# Side-chain swaps in an antibody Fv against ThiS

The target is thiamine biosynthesis protein ThiS from Ruminobacter: MIVFVNDEKVETSASSLEELLSGLQGLPEYYSVAVNDEIVPRGTYASCVLKENDCITVFAFMQGG

The starting antibody Fv, numbered sequentially along each chain: VH: QVQLVQSGAEVKKPGASVKVSCKAFGYTSTGYGIHWVRQAPGQGLEWVGWINMARDDTNYAQKFQGRVTMTRDTSISTAYMELSRLRSDDTAVYYCARRGPGLIALAIWGQGTMVTVSS VL: DIQMTQSPSSVSASVGDRVTIACRASESIDFFLNWYQQRPGKAPQLLIYAASNLQSGVPSRFSGSGSGTDFTLTINSLQPEDFATYYCQQYITAPTTFGGGTKLEIK

Predicted structure:
């Protein structure tokens, strides 16, 4: 399926948010995730089912700033 | 550069409908949804809803459920908000907005569309 | 829905002053809070995201702090261009909600 991750189109076979995130490279150790501009609580990634064209935003706290 | 340009001001009578457009420039990705936020004269900001530009999926604030419809035409990079059964307290500036890259905050705003509902 | 309460509703201050604006959430929103500046007749502009991070191009005299339910926007060394209304916004849960605003008037 196709999803959007931080404004980039991503083709994936993942069915859950956890599965998608595990396949991404360059993620910081600690990050937050939103799906369709709604925050996904950290313990719920495995139960977050992806849909075609979901908008996924991965972000981290900025150090200093 | 990224820009959102909205349709012009509207004057409507109570009971009518209004459809505001929001055309996106400077990017082509449908991976950014469009938020709609309104502001009555002299009042604060009120979220109306959001649309996923890629699949025409929406989330509306409960206050507007049943009166608002958000749509899009991806061939012209344009989102729409239609508000029906207008009443005088719907008089407001209606903004479209988009999140910034890598954050959940409304970094890009349209110029606003004044909708006046008067008898 | 999560209620956002801003205080004060208005403040008058002089150039060079330090101004503090408070925002309180009706339940914990962690750090998922944004601050916006709106000048008269203009669309809002993002100042601070995720409670404490300055948006690109925002002067360092602006700062944000807080987590949970209590948040603060601080303007150090107030400038004439800072005359505006300031809004907080929670985005942890839909519907996203804004505070009622704080109008800052420059003496």
């Amino acid at each position: 399926m196709i999803v959007f991750v931080n404004d980039e189109k991503v083709e994936t076979s993942a069915s859950s948010l956890e599965e998608l995130l595990s396949g991404l490279q360059g993620l910081p150790e600690y990050y937050s995730v939103a799906v369709n501009d709604e925050i996904v609580p950290r313990g719920t990634y495995a139960s977050c089912v992806l849909k075609e064209n979901d908008c996924i935003t991965v972000f981290a706290f900025m150090q200093g700033g | 550069q990224v820009q959102l340009v909205q349709s012009g001001a509207e004057v409507k009578k109570p009971g009518a409908s209004v459809k505001v457009s929001c055309k996106a420039f400077g990017y082509t990705s449908t991976g950014y949804g469009i938020h709609w936020v309104r502001q009555a004269p002299g009042q604060g900001l009120e979220w109306v809803g959001w649309i996923n530009m890629a699949r025409d999926d929406t989330n509306y604030a409960q206050k507007f459920q049943g009166r608002v419809t958000m749509t899009r035409d991806t061939s012209i990079s344009t989102a729409y908000m239609e508000l029906s059964r207008l009443r005088s307290d719907d008089t407001a500036v209606y903004y479209c907005a988009r999140r910034g890259p890598g954050l959940i905050a409304l970094a890009i705003w349209g110029q606003g569309t004044m909708v006046t509902v008067s008898s | 829905d999560i209620q956002m309460t801003q205080s004060p509703s208005s403040v008058s201050a002089s150039v060079g002053d330090r101004v503090t604006i408070a925002c309180r959430a009706s339940e914990s929103i962690d750090f998922f809070l944004n601050w916006y500046q709106q000048r008269p007749g203009k669309a809002p502009q993002l100042l601070i995201y995720a409670a404490s991070n300055l948006q690109s191009g925002v002067p360092s005299r602006f700062s944000g702090s807080g987590s949970g339910t209590d948040f603060t926007l601080t303007i150090n060394s107030l400038q004439p261009e800072d005359f505006a209304t300031y809004y907080c916004q929670q985005y942890i849960t839909a519907p996203t909600t804004f505070g009622g605003g704080t109008k800052l008037e420059i003496k």

All structures and binding effects described here are computed predictions, not measurements.

Step 1. The first swaps are heavy-chain p.Arg55Asn and p.Leu103Met. Binding-wise, the variant is predicted to improve on the start. Arg55 forms a salt bridge with target Asp54 but also presses its positive charge against target Lys51. Neutral Asn55 instead hydrogen-bonds to the backbone of target Glu52 and rests against Asn53, while position 103 only grazes the target before and after. Relief of charge repulsion may explain the gain, although heavy-chain Asp57 now sits near the like-charged target Asp54, and neither swap is tested alone. Both carry forward as the current lead.

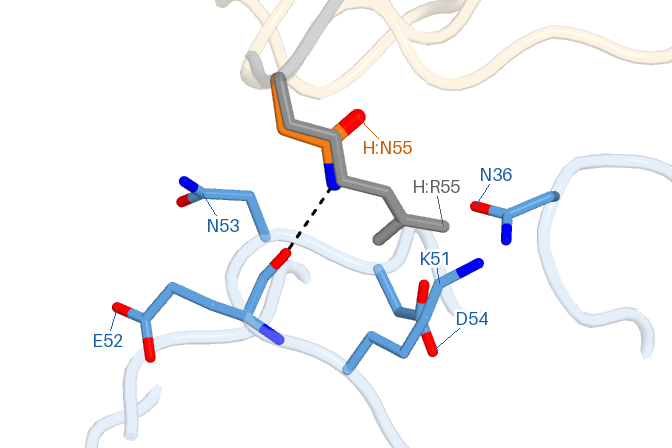
Heavy-chain p.Arg55Asn, with the old side chain in gray, the new one in orange, and target Asn36, Lys51, Glu52, Asn53 and Asp54 in blue. Only one of the repeated predictions is pictured each time, with dashes for its possible hydrogen bonds; the discussion ignores those that don't recur across predictions.

Step 2. Heavy-chain p.Arg99His comes with light-chain p.Ile92Gly. The pair is expected to weaken the complex, so the current lead stays. Arg99 makes salt bridges to target Asp7 and Asp37 and a hydrogen bond to Thr57. Histidine, shorter and mostly uncharged, manages only a faint contact with target Asp37. Light-chain position 92 is marginal either way, which makes the lost arginine the likelier cause.

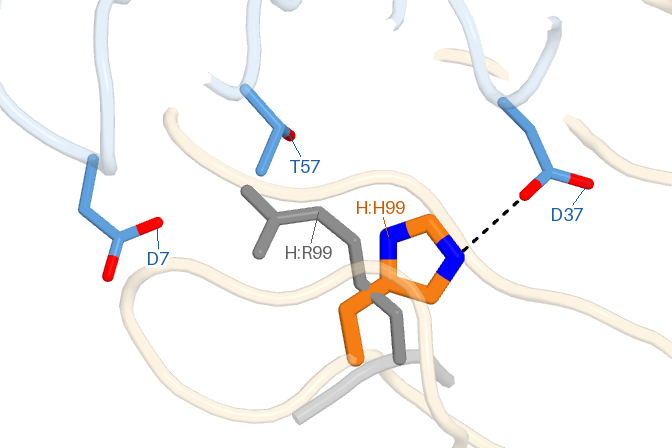
Heavy-chain p.Arg99His with target Asp7, Asp37 and Thr57.

Step 3. For heavy-chain p.Asn55Arg with p.Asp57Gln, the computed binding outlook is negative, and neither is kept. Arg55 regains its salt bridge to target Asp54 but gives up the hydrogen bond to the Glu52 backbone. Gln57 trades a salt bridge with target Lys51 for a hydrogen bond to Asn36. The target lysine thus loses a negative partner and gains a positive neighbor, a plausible source of the penalty.

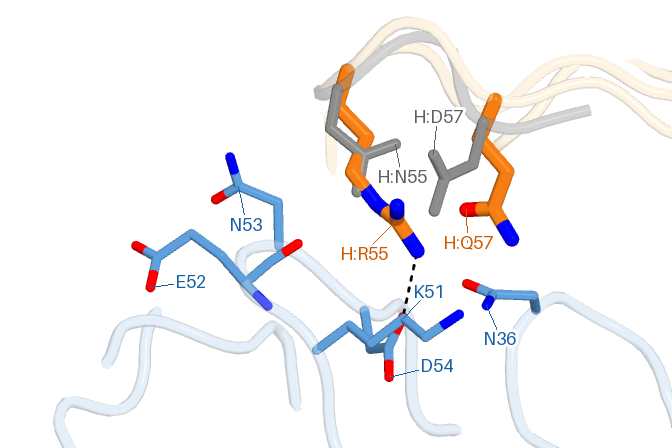
Heavy-chain p.Asn55Arg and p.Asp57Gln with target Asn36, Lys51, Glu52, Asn53 and Asp54.

Step 4. Heavy-chain p.Ala54Ser is paired with heavy-chain p.Arg99His. Predicted binding is severely impaired, and the pair is dropped. In the current lead, Ala54 lies against target Phe4 and Asn53, and Arg99 bridges target Asp7 and Asp37. The variant cannot be placed reliably on the target, so its contacts are unknown. Losing the arginine again looks costly, but the serine may contribute.

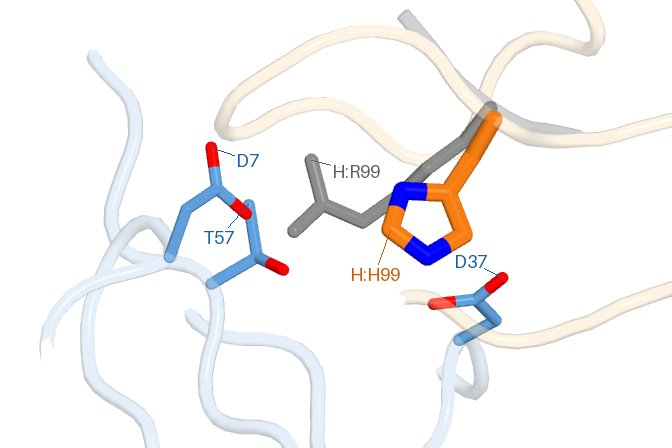
Heavy-chain p.Arg99His, with the variant laid onto the earlier design's pose, beside target Asp7, Asp37 and Thr57.

Step 5. Light-chain p.Phe32Ile is expected to weaken the complex greatly and is not kept. The phenylalanine ring covers target Ser32, Ile39 and Phe59, whereas isoleucine misses Ser32. Nearby, light-chain Tyr91 loses its packing against target Ile39, as does heavy-chain Ile104 against target Asp37. Hydrophobicity alone seems insufficient here: the patch appears to need a broad, flat ring.

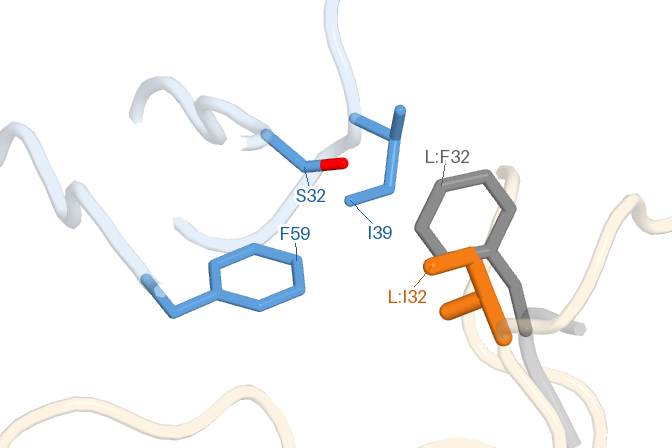
Light-chain p.Phe32Ile with target Ser32, Ile39 and Phe59.

Step 6. Heavy-chain p.Ala54Ser with light-chain p.Tyr91Phe has a neutral predicted binding outlook, and the current lead stands. Ser54 keeps alanine's contacts with target Phe4 and Asn53 and adds a hydrogen bond to the Asn53 backbone. Phe91 sits more loosely on target Ile39 than tyrosine does. Light-chain Ile92 and Thr93 pick up hydrogen bonds to the target, while heavy-chain Trp50 and Ile104 ease away from target Asp37, so gains and losses may cancel.

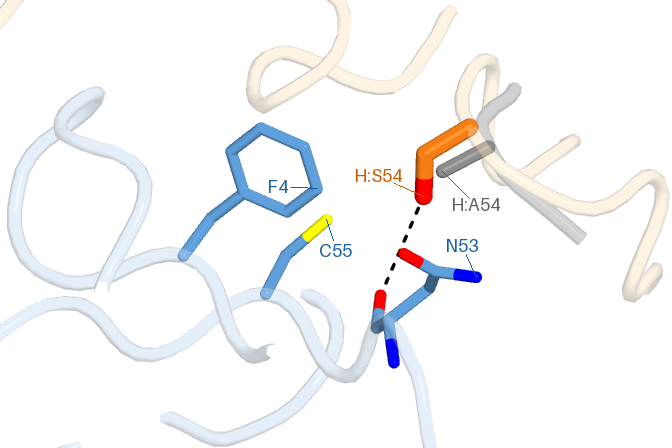
Heavy-chain p.Ala54Ser with target Phe4, Asn53 and Cys55.

Step 7. Binding-wise, the heavy-chain p.Thr30Ile variant is predicted to be improved, and it becomes the current lead. Threonine only brushes target Phe4 and Cys55, but isoleucine settles against the Phe4 ring. A larger, fully nonpolar side chain in CDR-H1 probably suits this aromatic strand residue better.

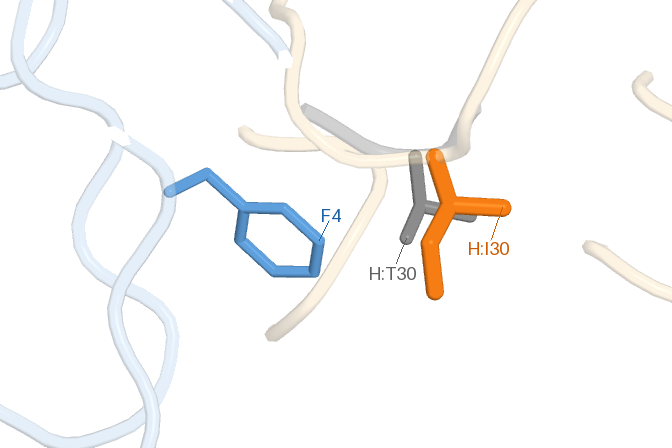
Heavy-chain p.Thr30Ile with target Phe4.

Step 8. Heavy-chain p.Ala54Leu is expected to weaken the complex sharply and is set aside. Leucine touches target Phe4 and Asn53 just as alanine does, but neighboring heavy-chain Asn55 loses its hold on target Glu52 and Asn53. The hydrogen bond from heavy-chain Ser29 to the target Asp7 backbone also disappears. In this setting, the extra bulk seems to disrupt contacts made by other residues.

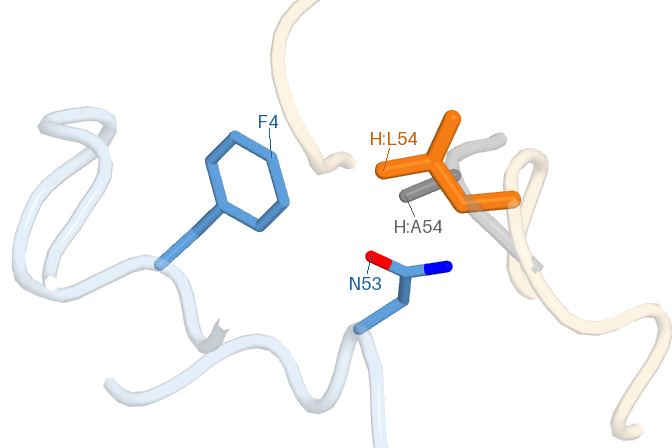
Heavy-chain p.Ala54Leu with target Phe4 and Asn53.

Step 9. For heavy-chain p.Gly33Leu with p.Asn55Ser, the computed binding outlook is strongly positive, and both join the current lead. Gly33 has no stable contact, whereas Leu33 reaches target Asn36, Asp37 and Cys55. Ser55 stays against target Asn53 but lacks asparagine's hydrogen bond to Glu52. Elsewhere in the heavy chain, Trp50 moves its hydrogen bond from target Asp37 to Glu38, Ser29 loses its bond to target Asp7, and Ile30 slips off target Phe4. Filling empty space with leucine is an appealing explanation, though the paired swaps cannot be credited separately.

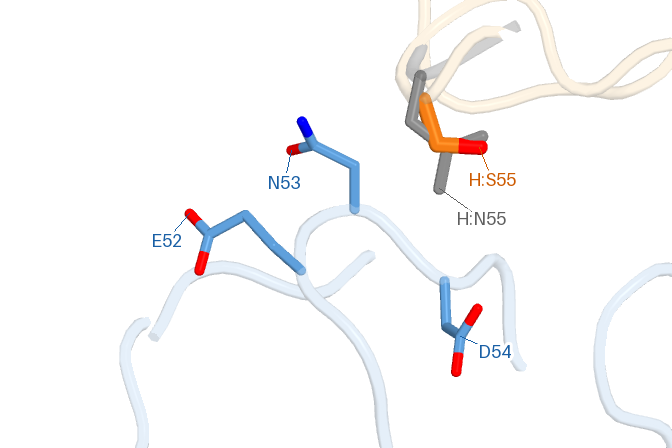
Heavy-chain p.Asn55Ser with target Glu52, Asn53 and Asp54.

Step 10. Light-chain p.Phe32Tyr is expected to leave the strength of the complex about the same and is not adopted. Tyrosine preserves the ring's contacts with target Ser32, Ile39 and Phe59 and adds a hydrogen bond to that serine. Together with step 5, this suggests that the ring matters and the hydroxyl adds little.

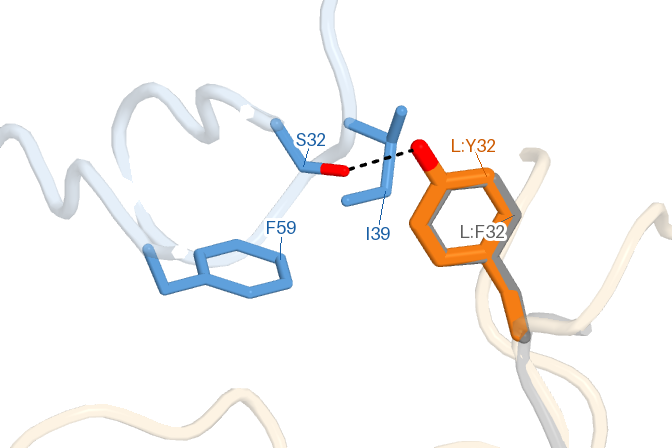
Light-chain p.Phe32Tyr with target Ser32, Ile39 and Phe59.

Step 11. Heavy-chain p.Ala54Leu returns, now on the current lead from step 9. Predicted binding is essentially unchanged, and alanine stays. Either side chain meets target Phe4 and Asn53, though leucine costs heavy-chain Ser55 its contact with Asn53. The hydrogen bonds that broke in step 8 are already absent, which may be why the same swap is tolerated here.

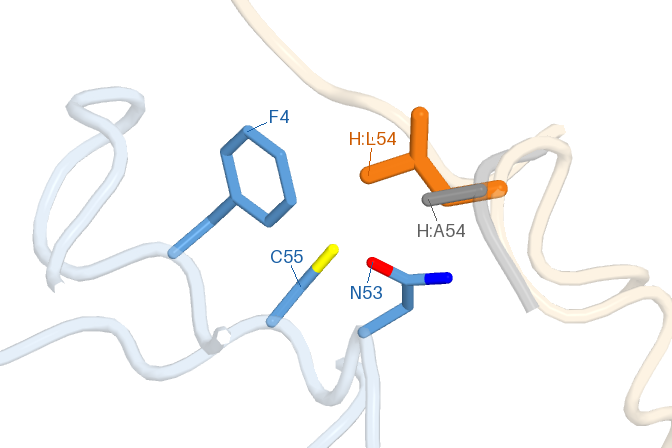
Heavy-chain p.Ala54Leu with target Phe4, Asn53 and Cys55.

Step 12. Heavy-chain p.Asn59Lys with light-chain p.Phe31Glu has a neutral computed binding outlook, so neither carries forward. Lys59 replaces a hydrogen bond to target Glu38 with a salt bridge, while heavy-chain Trp50 loses its packing there. Glu31 gives up phenylalanine's contact with target Phe61, but light-chain Tyr49, Ala50 and Asn53 close in on that ring and may compensate.

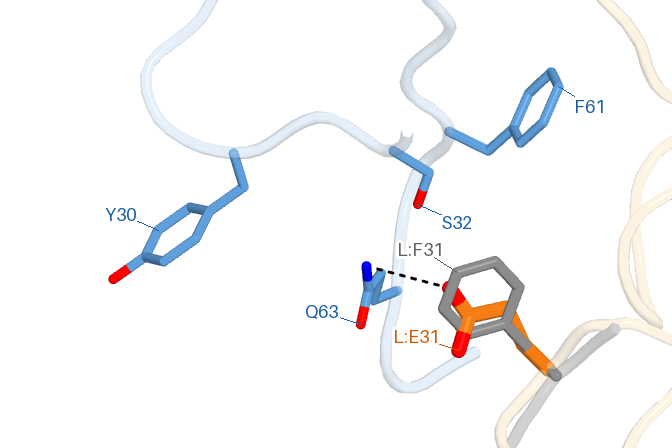
Light-chain p.Phe31Glu with target Tyr30, Ser32, Phe61 and Gln63.

Step 13. Binding-wise, the variant with heavy-chain p.Tyr32Met and p.Ile104Thr is predicted to be impaired, and it is dropped. Position 32 only skims target Cys55 in either form. Ile104 spans target Ala34, Asp37, Thr57 and Phe59, while threonine retains just Thr57 and Phe59. Heavy-chain Trp50 and Ser55 also lose contacts, although the light chain gains some. Thinner packing may contribute, but the effects of the two swaps cannot be separated.

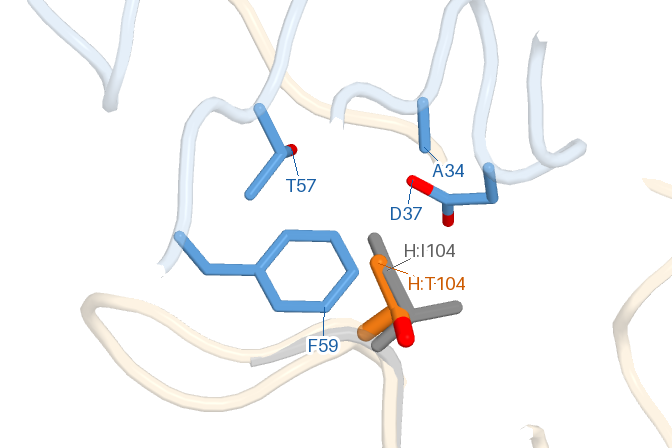
Heavy-chain p.Ile104Thr with target Ala34, Asp37, Thr57 and Phe59.

Step 14. Heavy-chain p.Trp50Asn and p.Ile104Ser together are expected to leave the complex about as stable, and the current lead remains. Asn50 keeps only a trace of tryptophan's contact with target Asn36 and none with Glu38. Of isoleucine's partners, Ser104 retains only target Phe59. Heavy-chain Ser29 regains its bond to target Asp7, and light-chain Ile92 meets target Ile39, but the contacts do not explain why so much loss is tolerated. The result cautions against blaming step 13 simply on a smaller, polar residue at 104.

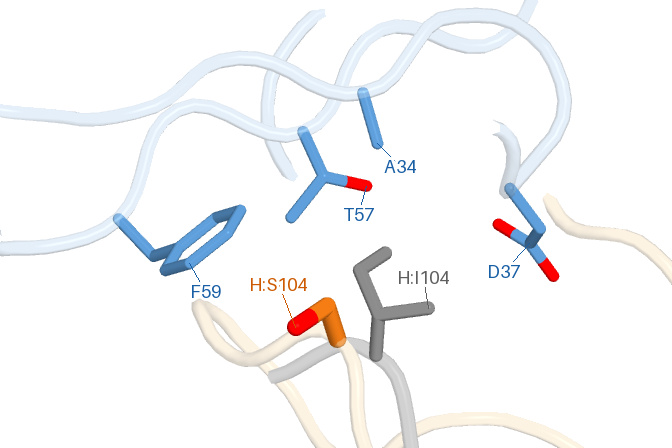
Heavy-chain p.Ile104Ser with target Ala34, Asp37, Thr57 and Phe59.

Step 15. For heavy-chain p.Ile104Leu with light-chain p.Asn53Gly, the predicted binding outlook is neutral, and neither is kept. Leu104 covers the same target residues as isoleucine and also reaches Ile39. Light-chain Gly53 gives up only a glancing contact with target Met62, so the interface changes little.

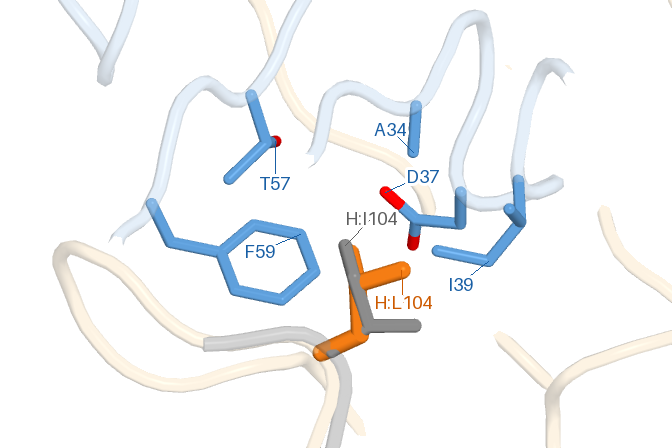
Heavy-chain p.Ile104Leu with target Ala34, Asp37, Ile39, Thr57 and Phe59.

Step 16. With heavy-chain p.Ser29Phe, predicted binding is about unchanged, and serine stays. Ser29 lies at the fringe of target Phe4 and Asp7, and phenylalanine finds no lasting partner. Heavy-chain Ile30 and Tyr32 gain contacts with target Phe4 and Asp7 respectively, perhaps offsetting those lost by heavy-chain Ser55 and light-chain Phe31.

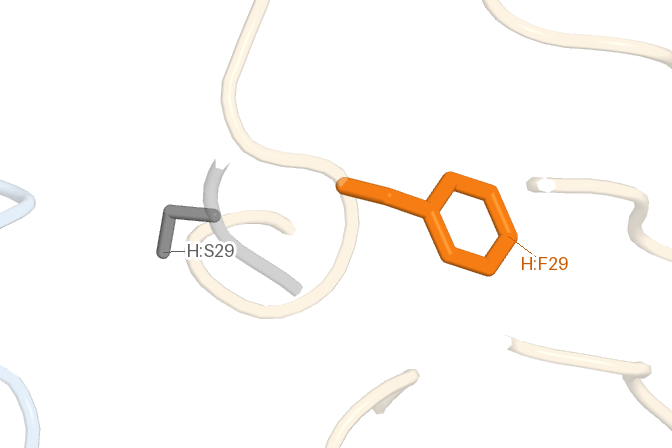
Heavy-chain p.Ser29Phe, with the old binder laid onto the new pose and no target residue close enough to be drawn.

The best design overall comes from step 9 and is predicted to bind far better than the start. It differs from the start by heavy-chain p.Thr30Ile, p.Gly33Leu, p.Arg55Ser and p.Leu103Met.

Its sequence: VH: QVQLVQSGAEVKKPGASVKVSCKAFGYTSIGYLIHWVRQAPGQGLEWVGWINMASDDTNYAQKFQGRVTMTRDTSISTAYMELSRLRSDDTAVYYCARRGPGMIALAIWGQGTMVTVSS VL: DIQMTQSPSSVSASVGDRVTIACRASESIDFFLNWYQQRPGKAPQLLIYAASNLQSGVPSRFSGSGSGTDFTLTINSLQPEDFATYYCQQYITAPTTFGGGTKLEIK

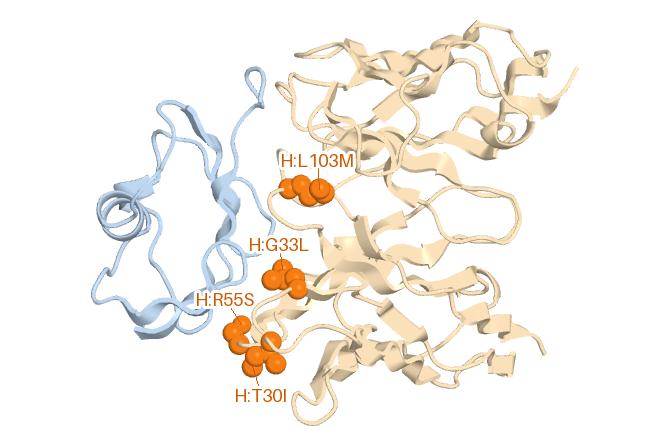
The whole final complex, with the target in pale blue, the binder in pale orange, and side chains that differ from the start as orange spheres.

The predictions favor a binder that surrounds the target's Asn36 to Glu38 loop. Heavy-chain Arg99 supplies a long, positive side chain for target Asp7 and Asp37. Heavy-chain His35, Trp50, Asn52 and Asn59 provide hydrogen bonds to the loop, and Leu33 adds nonpolar bulk against it. Near target Lys51, the favored arrangement is a small, neutral polar residue at heavy-chain 55 with aspartate at 57. Isoleucine is preferred to threonine at heavy-chain 30, although its contact with target Phe4 comes and goes. Over target Ile39 and Phe59, light-chain 32 does best with an aromatic ring, either phenylalanine or tyrosine. Isoleucine or leucine at heavy-chain 104 covers the adjoining strands, though the evidence that this bulk is needed is mixed.

The same predictions argue against histidine at heavy-chain 99, isoleucine at light-chain 32, and arginine at heavy-chain 55 combined with the loss of Asp57. Alanine is the safer choice at heavy-chain 54, where leucine is neutral or very costly depending on the surrounding residues.